Designing a minibinder for an actinomycete sigma-70 factor

A cysteine, a residue more often buried than exposed, sits on a helix in our target site, with hydrophobic side chains on one side and polar ones on the other. The target is a DNA-directed RNA polymerase sigma-70 factor from Actinomycetes, one of the proteins that guide bacterial RNA polymerase to promoters.

Target sequence: MASDRRSTGPAGDAAFEECYAAHFHSLTLQLNAYVGNLAEAQDMVQEAFCRALARWDSIAVYADPPAWVRRVAWNLATSGWRRRRTALNFLLRQREEHVAEPNPDRVALTRALATLPATQRRACVLFYIAQLTISEIAEQEGVAEGTVKSWLHRGRTTLAAQLAEARKEPENV

Starting minibinder, 65 residues: MTEEEIIEELKKQIAEIANKIRKEFPSQEGFVIRAKFLAKSDSIKTLESLLEILEKRYEELKKAQ

Predicted starting complex, target first:
């Protein structure tokens, strides 16, 4: 009897659910640090996982499926992808979006990151928050490692200056 | 329509097309299982994206027949 290879077994389906559960929040934080808008970051990560769903049988043979999802999510963020207008978007505009009370350190970091040029901001988020190596960042960005090193050097210098300024702000009473 | 009514309608449409795919294209069982996992979401944006992906997959499968 020939073995049946037409369907993904239960292990493949569990791998998708495990990938989603393990990485959704981390990717959202990465993209939020880059775009400065949590709702948009969530939308981009949601879309990346929906695209992964469509291609999972192919992706499951990759050495690192979470890296595939990260690359898609980051491409959405850098391309200026926007959520579609729907009946929900109409309803949400009737209610103001309210951001959860922010952690002061995250607010300061997000504000500092927003001052960086886009390439430096991406490199810094990928290196410091996503914890990619310089080689991994270079591969994802399609540039030489020396270019990534230059982006990180310039970005780190600016971030350090911006975060020092944030520490000088007085505590609110 | 309320947010809850929109969620319910999206989940209904997702279930309908997922079941059509499963019935007409048994080789797609893994895709259907993963789609049903995402359909447990209460995120309308996730449900809308999922529905679009299911519709596109169904049309592609029909054209490949």
């Amino acid at each position: 009897m020939a073995s049946d290879r037409r369907s993904t077994g239960p292990a493949g389906d569990a791998a998708f659910e495990e990938c989603y559960a393990a990485h959704f929040h981390s990717l959202t934080l990465q993209l939020n640090a880059y775009v400065g808008n949590l709702a948009e970051a969530q939308d981009m990560v949601q879309e990346a996982f929906c695209r992964a769903l469509a291609r999972w049988d192919s992706i499951a043979v990759y050495a690192d499926p979470p890296a595939w999802v990260r690359r898609v999510a980051w491409n959405l963020a850098t391309s200026g992808w926007r959520r579609r207008r729907t009946a929900l978007n109409f309803l949400l505009r009737q209610r103001e979006e309210h951001v959860a009370e922010p952690n002061p350190d995250r607010v300061a970091l997000t504000r500092a990151l927003a001052t960086l040029p886009a390439t430096q901001r991406r490199a810094c988020v990928l290196f410091y928050i996503a914890q990619l190596t310089i080689s991994e960042i270079a591969e994802q960005e399609g540039v030489a490692e020396g270019t990534v090193k230059s982006w990180l050097h310039r970005g780190r210098t600016t971030l350090a200056a911006q975060l020092a300024e944030a520490r000088k702000e007085p505590e609110n009473v | 329509m309320t947010e809850e009514e929109i969620i319910e309608e999206l989940k209904k449409q997702i279930a309908e097309i997922a079941n059509k795919i499963r019935k007409e294209f048994p080789s797609q069982e893994g895709f259907v299982i993963r789609a049903k996992f995402l359909a447990k979401s209460d995120s309308i944006k996730t449900l809308e994206s999922l529905l679009e992906i299911l519709e596109k997959r169904y049309e592609e499968l029909k054209k490949a027949q």

All structures here are computed, and the effect of each edit is inferred from the predicted interface rather than measured.

The binder has three helices and initially meets the target with the second and third. Each round edits the baseline, meaning the best design so far.

Round 1 makes E3R in the binder's first helix, where Glu3 has no consistent target contact. The E3R variant is predicted to bind the target better, and it becomes the baseline. Arg3 lies against target Leu92 and Gln94, so its longer side chain may reach a surface that glutamate misses.

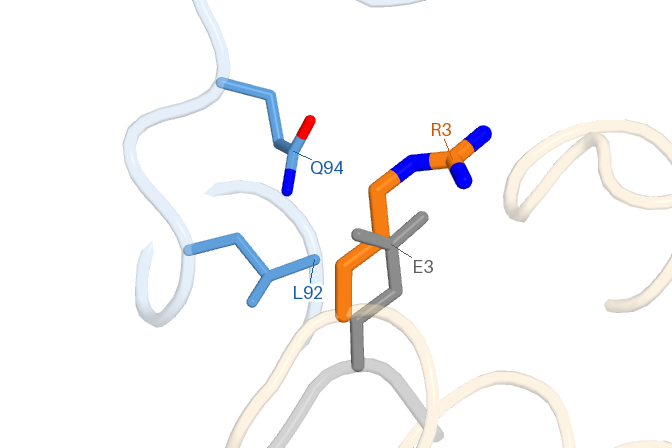
E3R beside target Leu92 and Gln94, with the old side chain in gray, the new one in orange and target residues in blue. Only one of the repeated predictions is pictured each time, with dashes for its possible hydrogen bonds; the description keeps to bonds found in a majority of the models.

Round 2 is E29Y+K45E. Binder Glu29, in the second helix, grazes target Thr8, while Lys45, in the third, forms a salt bridge with target Asp43 and rests on Arg83. With this variant, interaction with the target is expected to be disfavoured, so the baseline stays. Tyr29 only brushes target Asp13. Glu45 keeps the Arg83 contact and hydrogen bonds to target Asn89, but puts its negative charge against Asp43. Repulsion is a plausible cost, although the two edits cannot be separated.

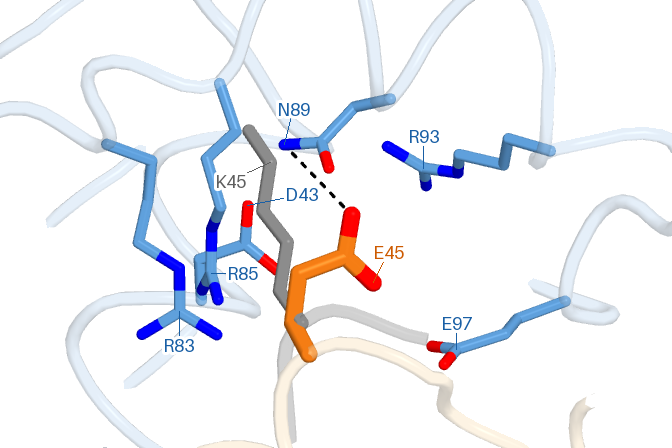
K45E among target Asp43, Arg83, Arg85 and Asn89.

Round 3 is R34N+I44V. In the binder's second helix, Arg34 forms salt bridges with target Asp13 and Asp57 and touches Phe16, Leu53 and Trp56. Binder Ile44, in the third helix, touches target Leu92. If these edits were made, binding would probably be improved, and both are carried forward. Asn34 retains only Phe16, Val44 has no regular partner, and the binder shifts on the target. Lost contacts hardly explain a gain. The smaller side chains may allow a better overall fit, but neither edit can be credited alone.

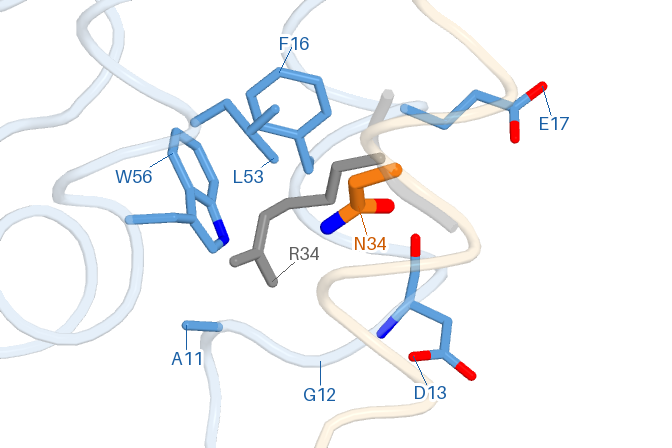
R34N near target Asp13, Phe16, Leu53 and Trp56.

Round 4 makes R3D. In the shifted baseline, binder Arg3 no longer touches the target consistently. Predicted affinity shows a decline from the baseline, and Arg3 stays. Asp3 does form a salt bridge with target Arg95, so the contacts leave this result unexplained. An attractive new pair need not improve the whole interface.

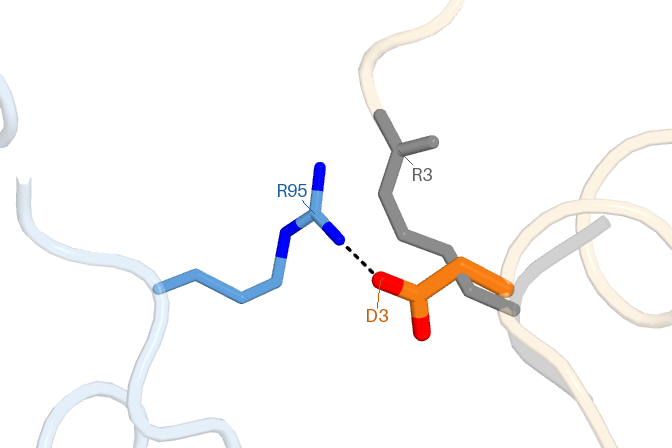
R3D beside target Arg95, with the old binder laid onto the new pose.

Round 5 makes L38A in the second helix. Binder Leu38 nestles among target Phe16, Tyr20, Phe49, Leu53 and Cys50, the cysteine we began with. Summed up briefly, the prediction for L38A is far worse, and the edit is dropped. The binder can no longer be placed on the target with confidence. Alanine's methyl group probably leaves this hydrophobic pocket largely empty.

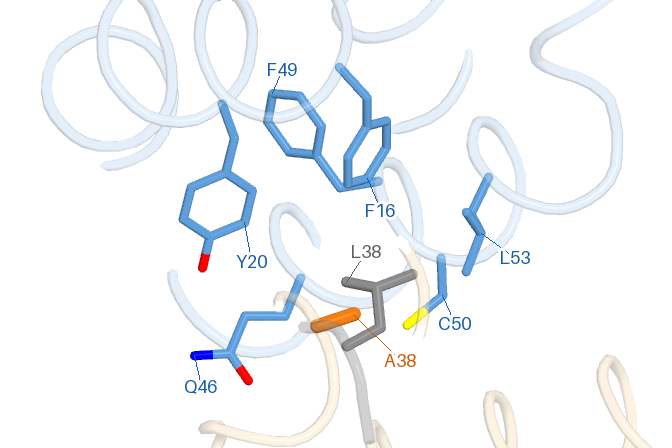
L38A among target Phe16, Tyr20, Phe49, Cys50 and Leu53.

Round 6 makes F31L, earlier in the same helix, where binder Phe31 leans on target Leu53. The variant's predicted affinity decreases sharply, so Phe31 is kept. Leu31 still touches Leu53, now joined by binder Asn34, and binder Ile6 picks up target Leu88 and Leu92. However, binder Arg57 loses its hydrogen bond to the backbone of target Ala54. The flat aromatic ring may support this end of the interface in a way leucine cannot.

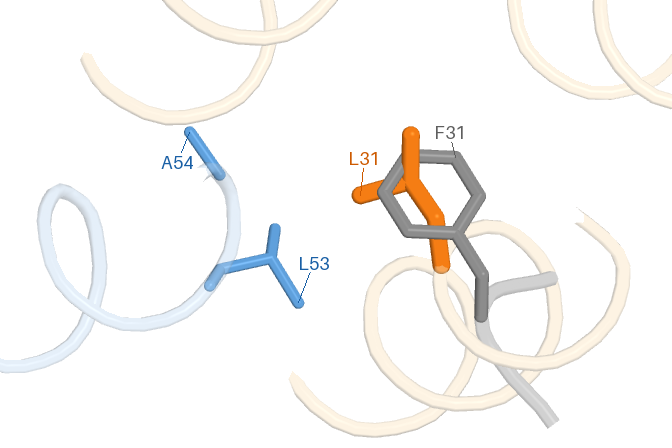
F31L next to target Leu53 and Ala54.

Round 7 makes L50P in the third helix, where binder Leu50 only skims target Cys50 and Leu53. The L50P variant is predicted to bind the target worse and is set aside. Pro50 rests on Cys50 and the binder moves, bringing its Asn34 onto target Leu53 and giving its Leu38 and Thr46 backbone hydrogen bonds to target Gln46. Proline lacks the amide hydrogen that helices depend on, so distortion may outweigh these additions.

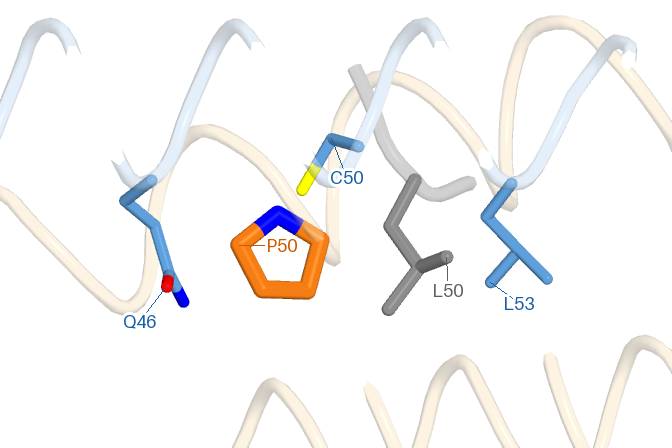
L50P near target Gln46, Cys50 and Leu53.

Round 8 makes R57Y further along the third helix, replacing the arginine that hydrogen bonds to the backbone of target Ala54. Under this variant, the modelled interaction is strongly disfavoured, and the baseline holds. Tyr57 lies against Ala54 without that bond, and the binder changes position. Arginine's long, flexible hydrogen bond donor probably helps fix this helix in place.

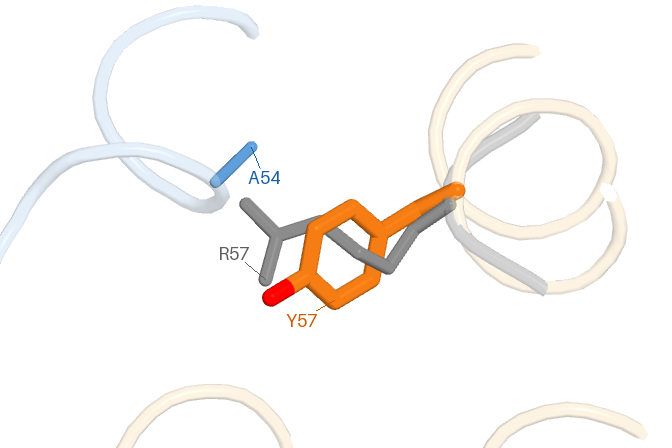
R57Y beside target Ala54, with the old binder superposed on the new pose.

Round 9 makes F31G, removing the binder ring that covers target Leu53. If F31G were made, binding would probably be severely compromised, so it is not adopted. No reliable arrangement of the complex emerges. Glycine offers Leu53 no side chain and tends to loosen helices, and either effect could contribute.

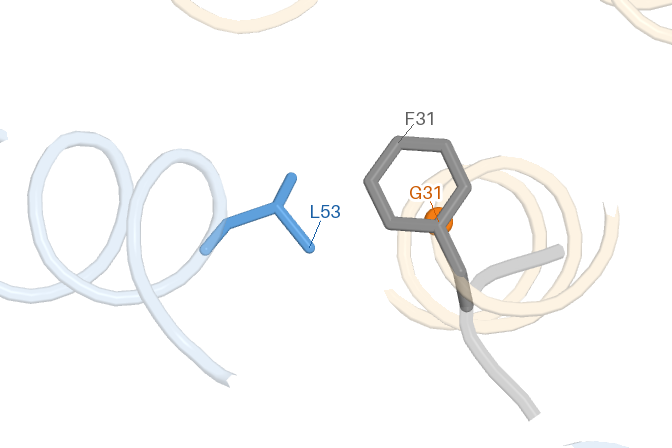
F31G next to target Leu53.

Round 10 makes T46Y in the third helix, where binder Thr46 sits against target Gln46. Computed affinity shows a steep decline from the baseline, which keeps its threonine. The variant's position is too uncertain to assign contacts. A likely reading is that the helices approach too closely here to admit a large ring.

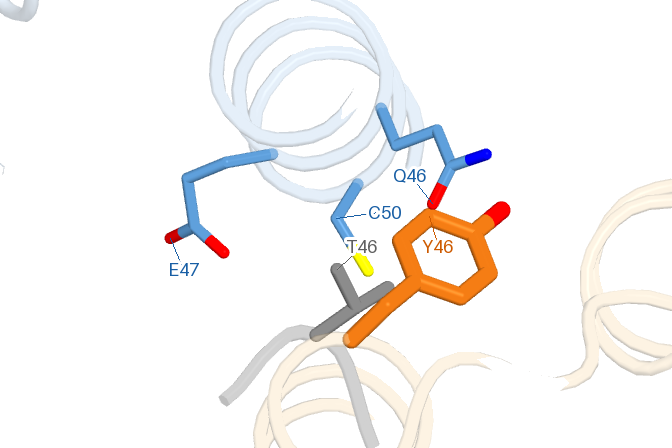
T46Y near target Gln46, Glu47 and Cys50.

Round 11 makes L38F, returning to the binder leucine enclosed by target Phe16, Tyr20, Phe49, Cys50 and Leu53. The short verdict on predicted binding is much worse, and Leu38 remains. The binder finds no dependable position on the target. Since phenylalanine is also hydrophobic, the pocket seems to select for size and shape as well.

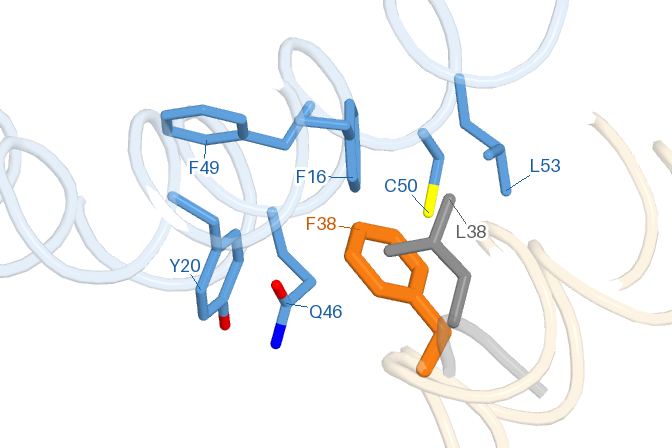
L38F among target Phe16, Tyr20, Phe49, Cys50 and Leu53.

Round 12 makes I53M in the third helix, where binder Ile53 covers target Cys50 and Ala54. The variant's modelled affinity decreases, and the baseline is unchanged. Met53 keeps Ala54 but trades Cys50 for target Leu53. Binder Asn34 also gains Leu53, while binder Ile33 loses target Asp13. Branched, compact isoleucine may fit over the cysteine better than flexible methionine.

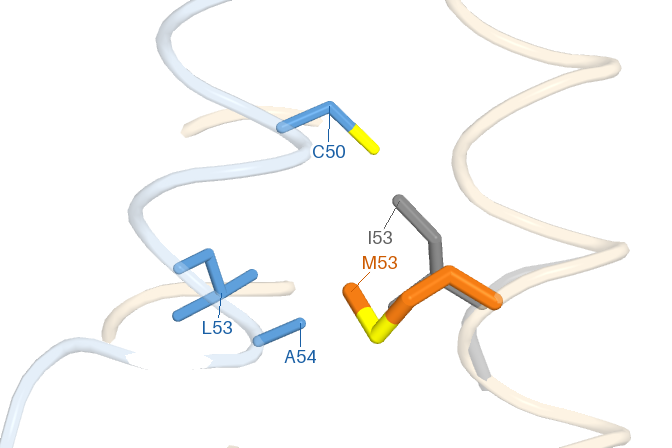
I53M near target Cys50, Leu53 and Ala54, with the old binder laid onto the new pose.

Round 13 is E29V+F37I, both in the second helix. Binder Glu29 has no stable target contact, while Phe37 lies across target Glu17 and Tyr20. This variant is predicted to bind far worse, and neither edit is kept. Val29 stays clear of the target, Ile37 keeps the old partners and adds target Phe16, and binder Ile33 loses target Asp13. Losing the aromatic ring beside Tyr20 is a plausible cause, but both new residues are beta-branched and could also weaken the helix. The round does not isolate either edit.

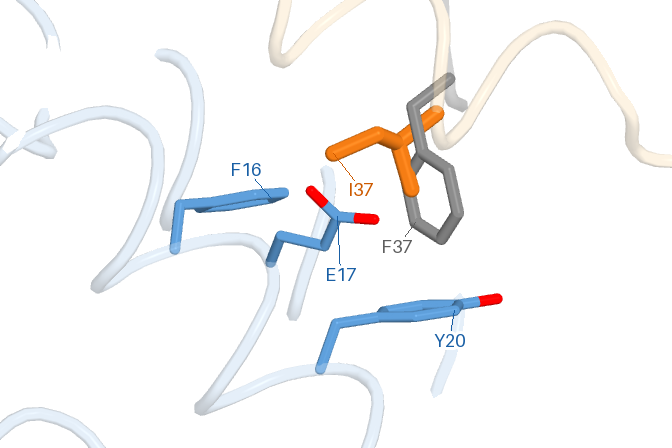
F37I beside target Phe16, Glu17 and Tyr20.

Round 14 is R3Q+T46K. Binder Arg3 lacks a consistent partner, and binder Thr46 touches target Gln46. With this pair, interaction is expected to be heavily disfavoured, so the baseline stands. Gln3 likewise finds no partner, while Lys46 keeps Gln46 and adds a hydrogen bond to target Tyr20. These contacts do not explain the loss. Crowding at binder position 46 would agree with T46Y, though R3Q may contribute too.

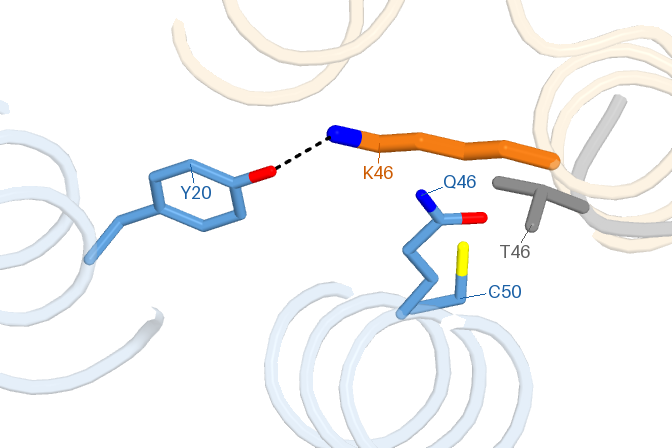
T46K near target Tyr20, Gln46 and Cys50.

Round 15 makes L38Q, placing an amide where binder Leu38 meets the target pocket around Phe16 and Phe49. Were this edit made, binding would probably be greatly compromised, and it is discarded. The prediction yields no trustworthy placement. Glutamine is close to leucine in size, so the likely cost is burying a polar group among hydrophobic neighbours.

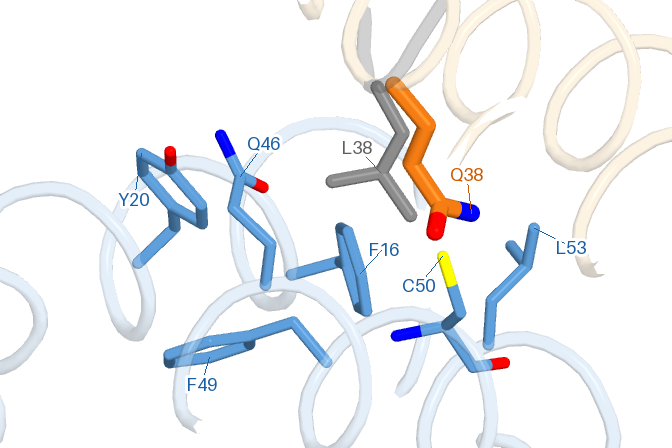
L38Q among target Phe16, Tyr20, Phe49, Cys50 and Leu53, with the variant laid onto the earlier design's pose.

Round 16 makes F31Y, adding a hydroxyl to the binder ring that touches target Leu53. Expected affinity falls below the baseline, so Phe31 stays. Tyr31 keeps the Leu53 contact, and the loss is smaller than with leucine or glycine. This suggests that the ring matters, while the hydroxyl may be awkward to accommodate.

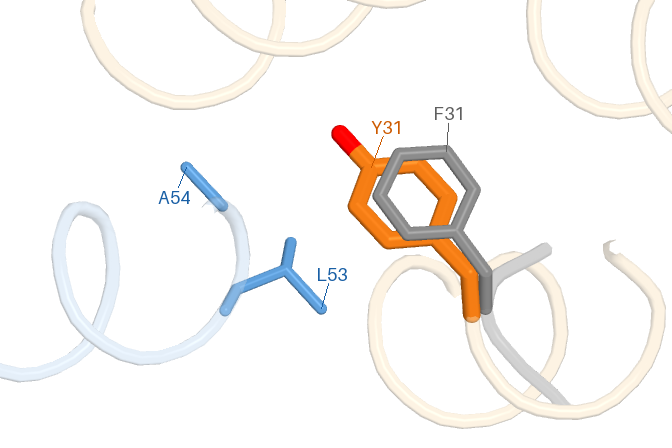
F31Y next to target Leu53 and Ala54.

Round 17 makes K45V. In the current baseline, binder Lys45 rests on target Trp81 and Arg85, with its positive charge close to that of Arg84. In a word, predicted binding is better, and K45V joins the baseline. Val45 keeps the Trp81 contact. A neutral side chain probably relieves repulsion while suiting the tryptophan ring. Glutamate, tried here in round 2, met a like charge of its own in target Asp43.

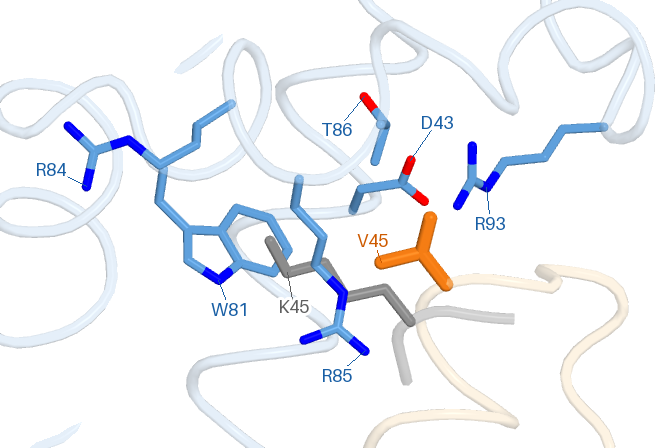
K45V among target Asp43, Trp81, Arg84 and Arg85.

The best design overall carries E3R+R34N+I44V+K45V. It is predicted to bind far better than the start, and its interface is modelled with confidence.

Final sequence: MTREEIIEELKKQIAEIANKIRKEFPSQEGFVINAKFLAKSDSVVTLESLLEILEKRYEELKKAQ

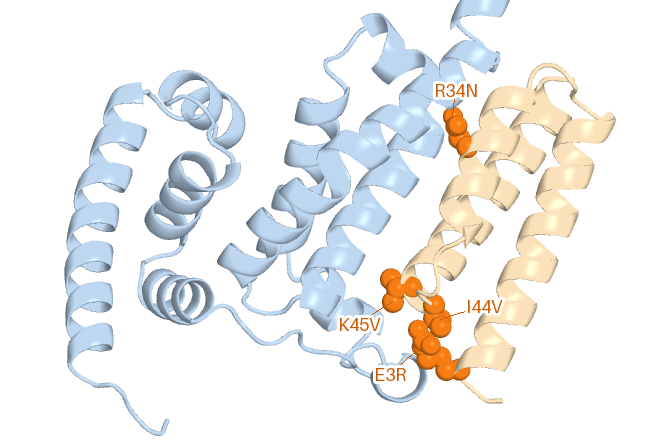
The whole final complex, with the target in pale blue, the binder in pale orange and the side chains that differ from the start as orange spheres.

What does this target want from a binder? The predictions favour a closely fitted hydrophobic centre on the binder's second helix. Leucine at 38 suits the pocket of target Phe16, Tyr20, Phe49, Cys50 and Leu53, where the smaller, larger and polar replacements all fare far worse. Phenylalanine is preferred at binder position 31, against target Leu53, and probably at 37, against target Tyr20, although that evidence comes from a paired edit. On the third helix, the predictions favour compact Thr46 against target Gln46, Ile53 over target Cys50 and Ala54, and Arg57 bonded to the Ala54 backbone.

Around this centre, they favour arginine at binder position 3, the smaller Asn34 and Val44 taken together, and a neutral, hydrophobic Val45 against target Trp81. The final model also has polar links that no round tests: binder Ser43 and Ser49 hydrogen bond to target Asp43 and Glu47 respectively, and binder Glu48 forms salt bridges with target Arg85 and Arg93. In the binder, the predictions argue against proline within the third helix, bulky side chains at 46, probably charge at 45, and any sacrifice of central fit for an extra contact elsewhere.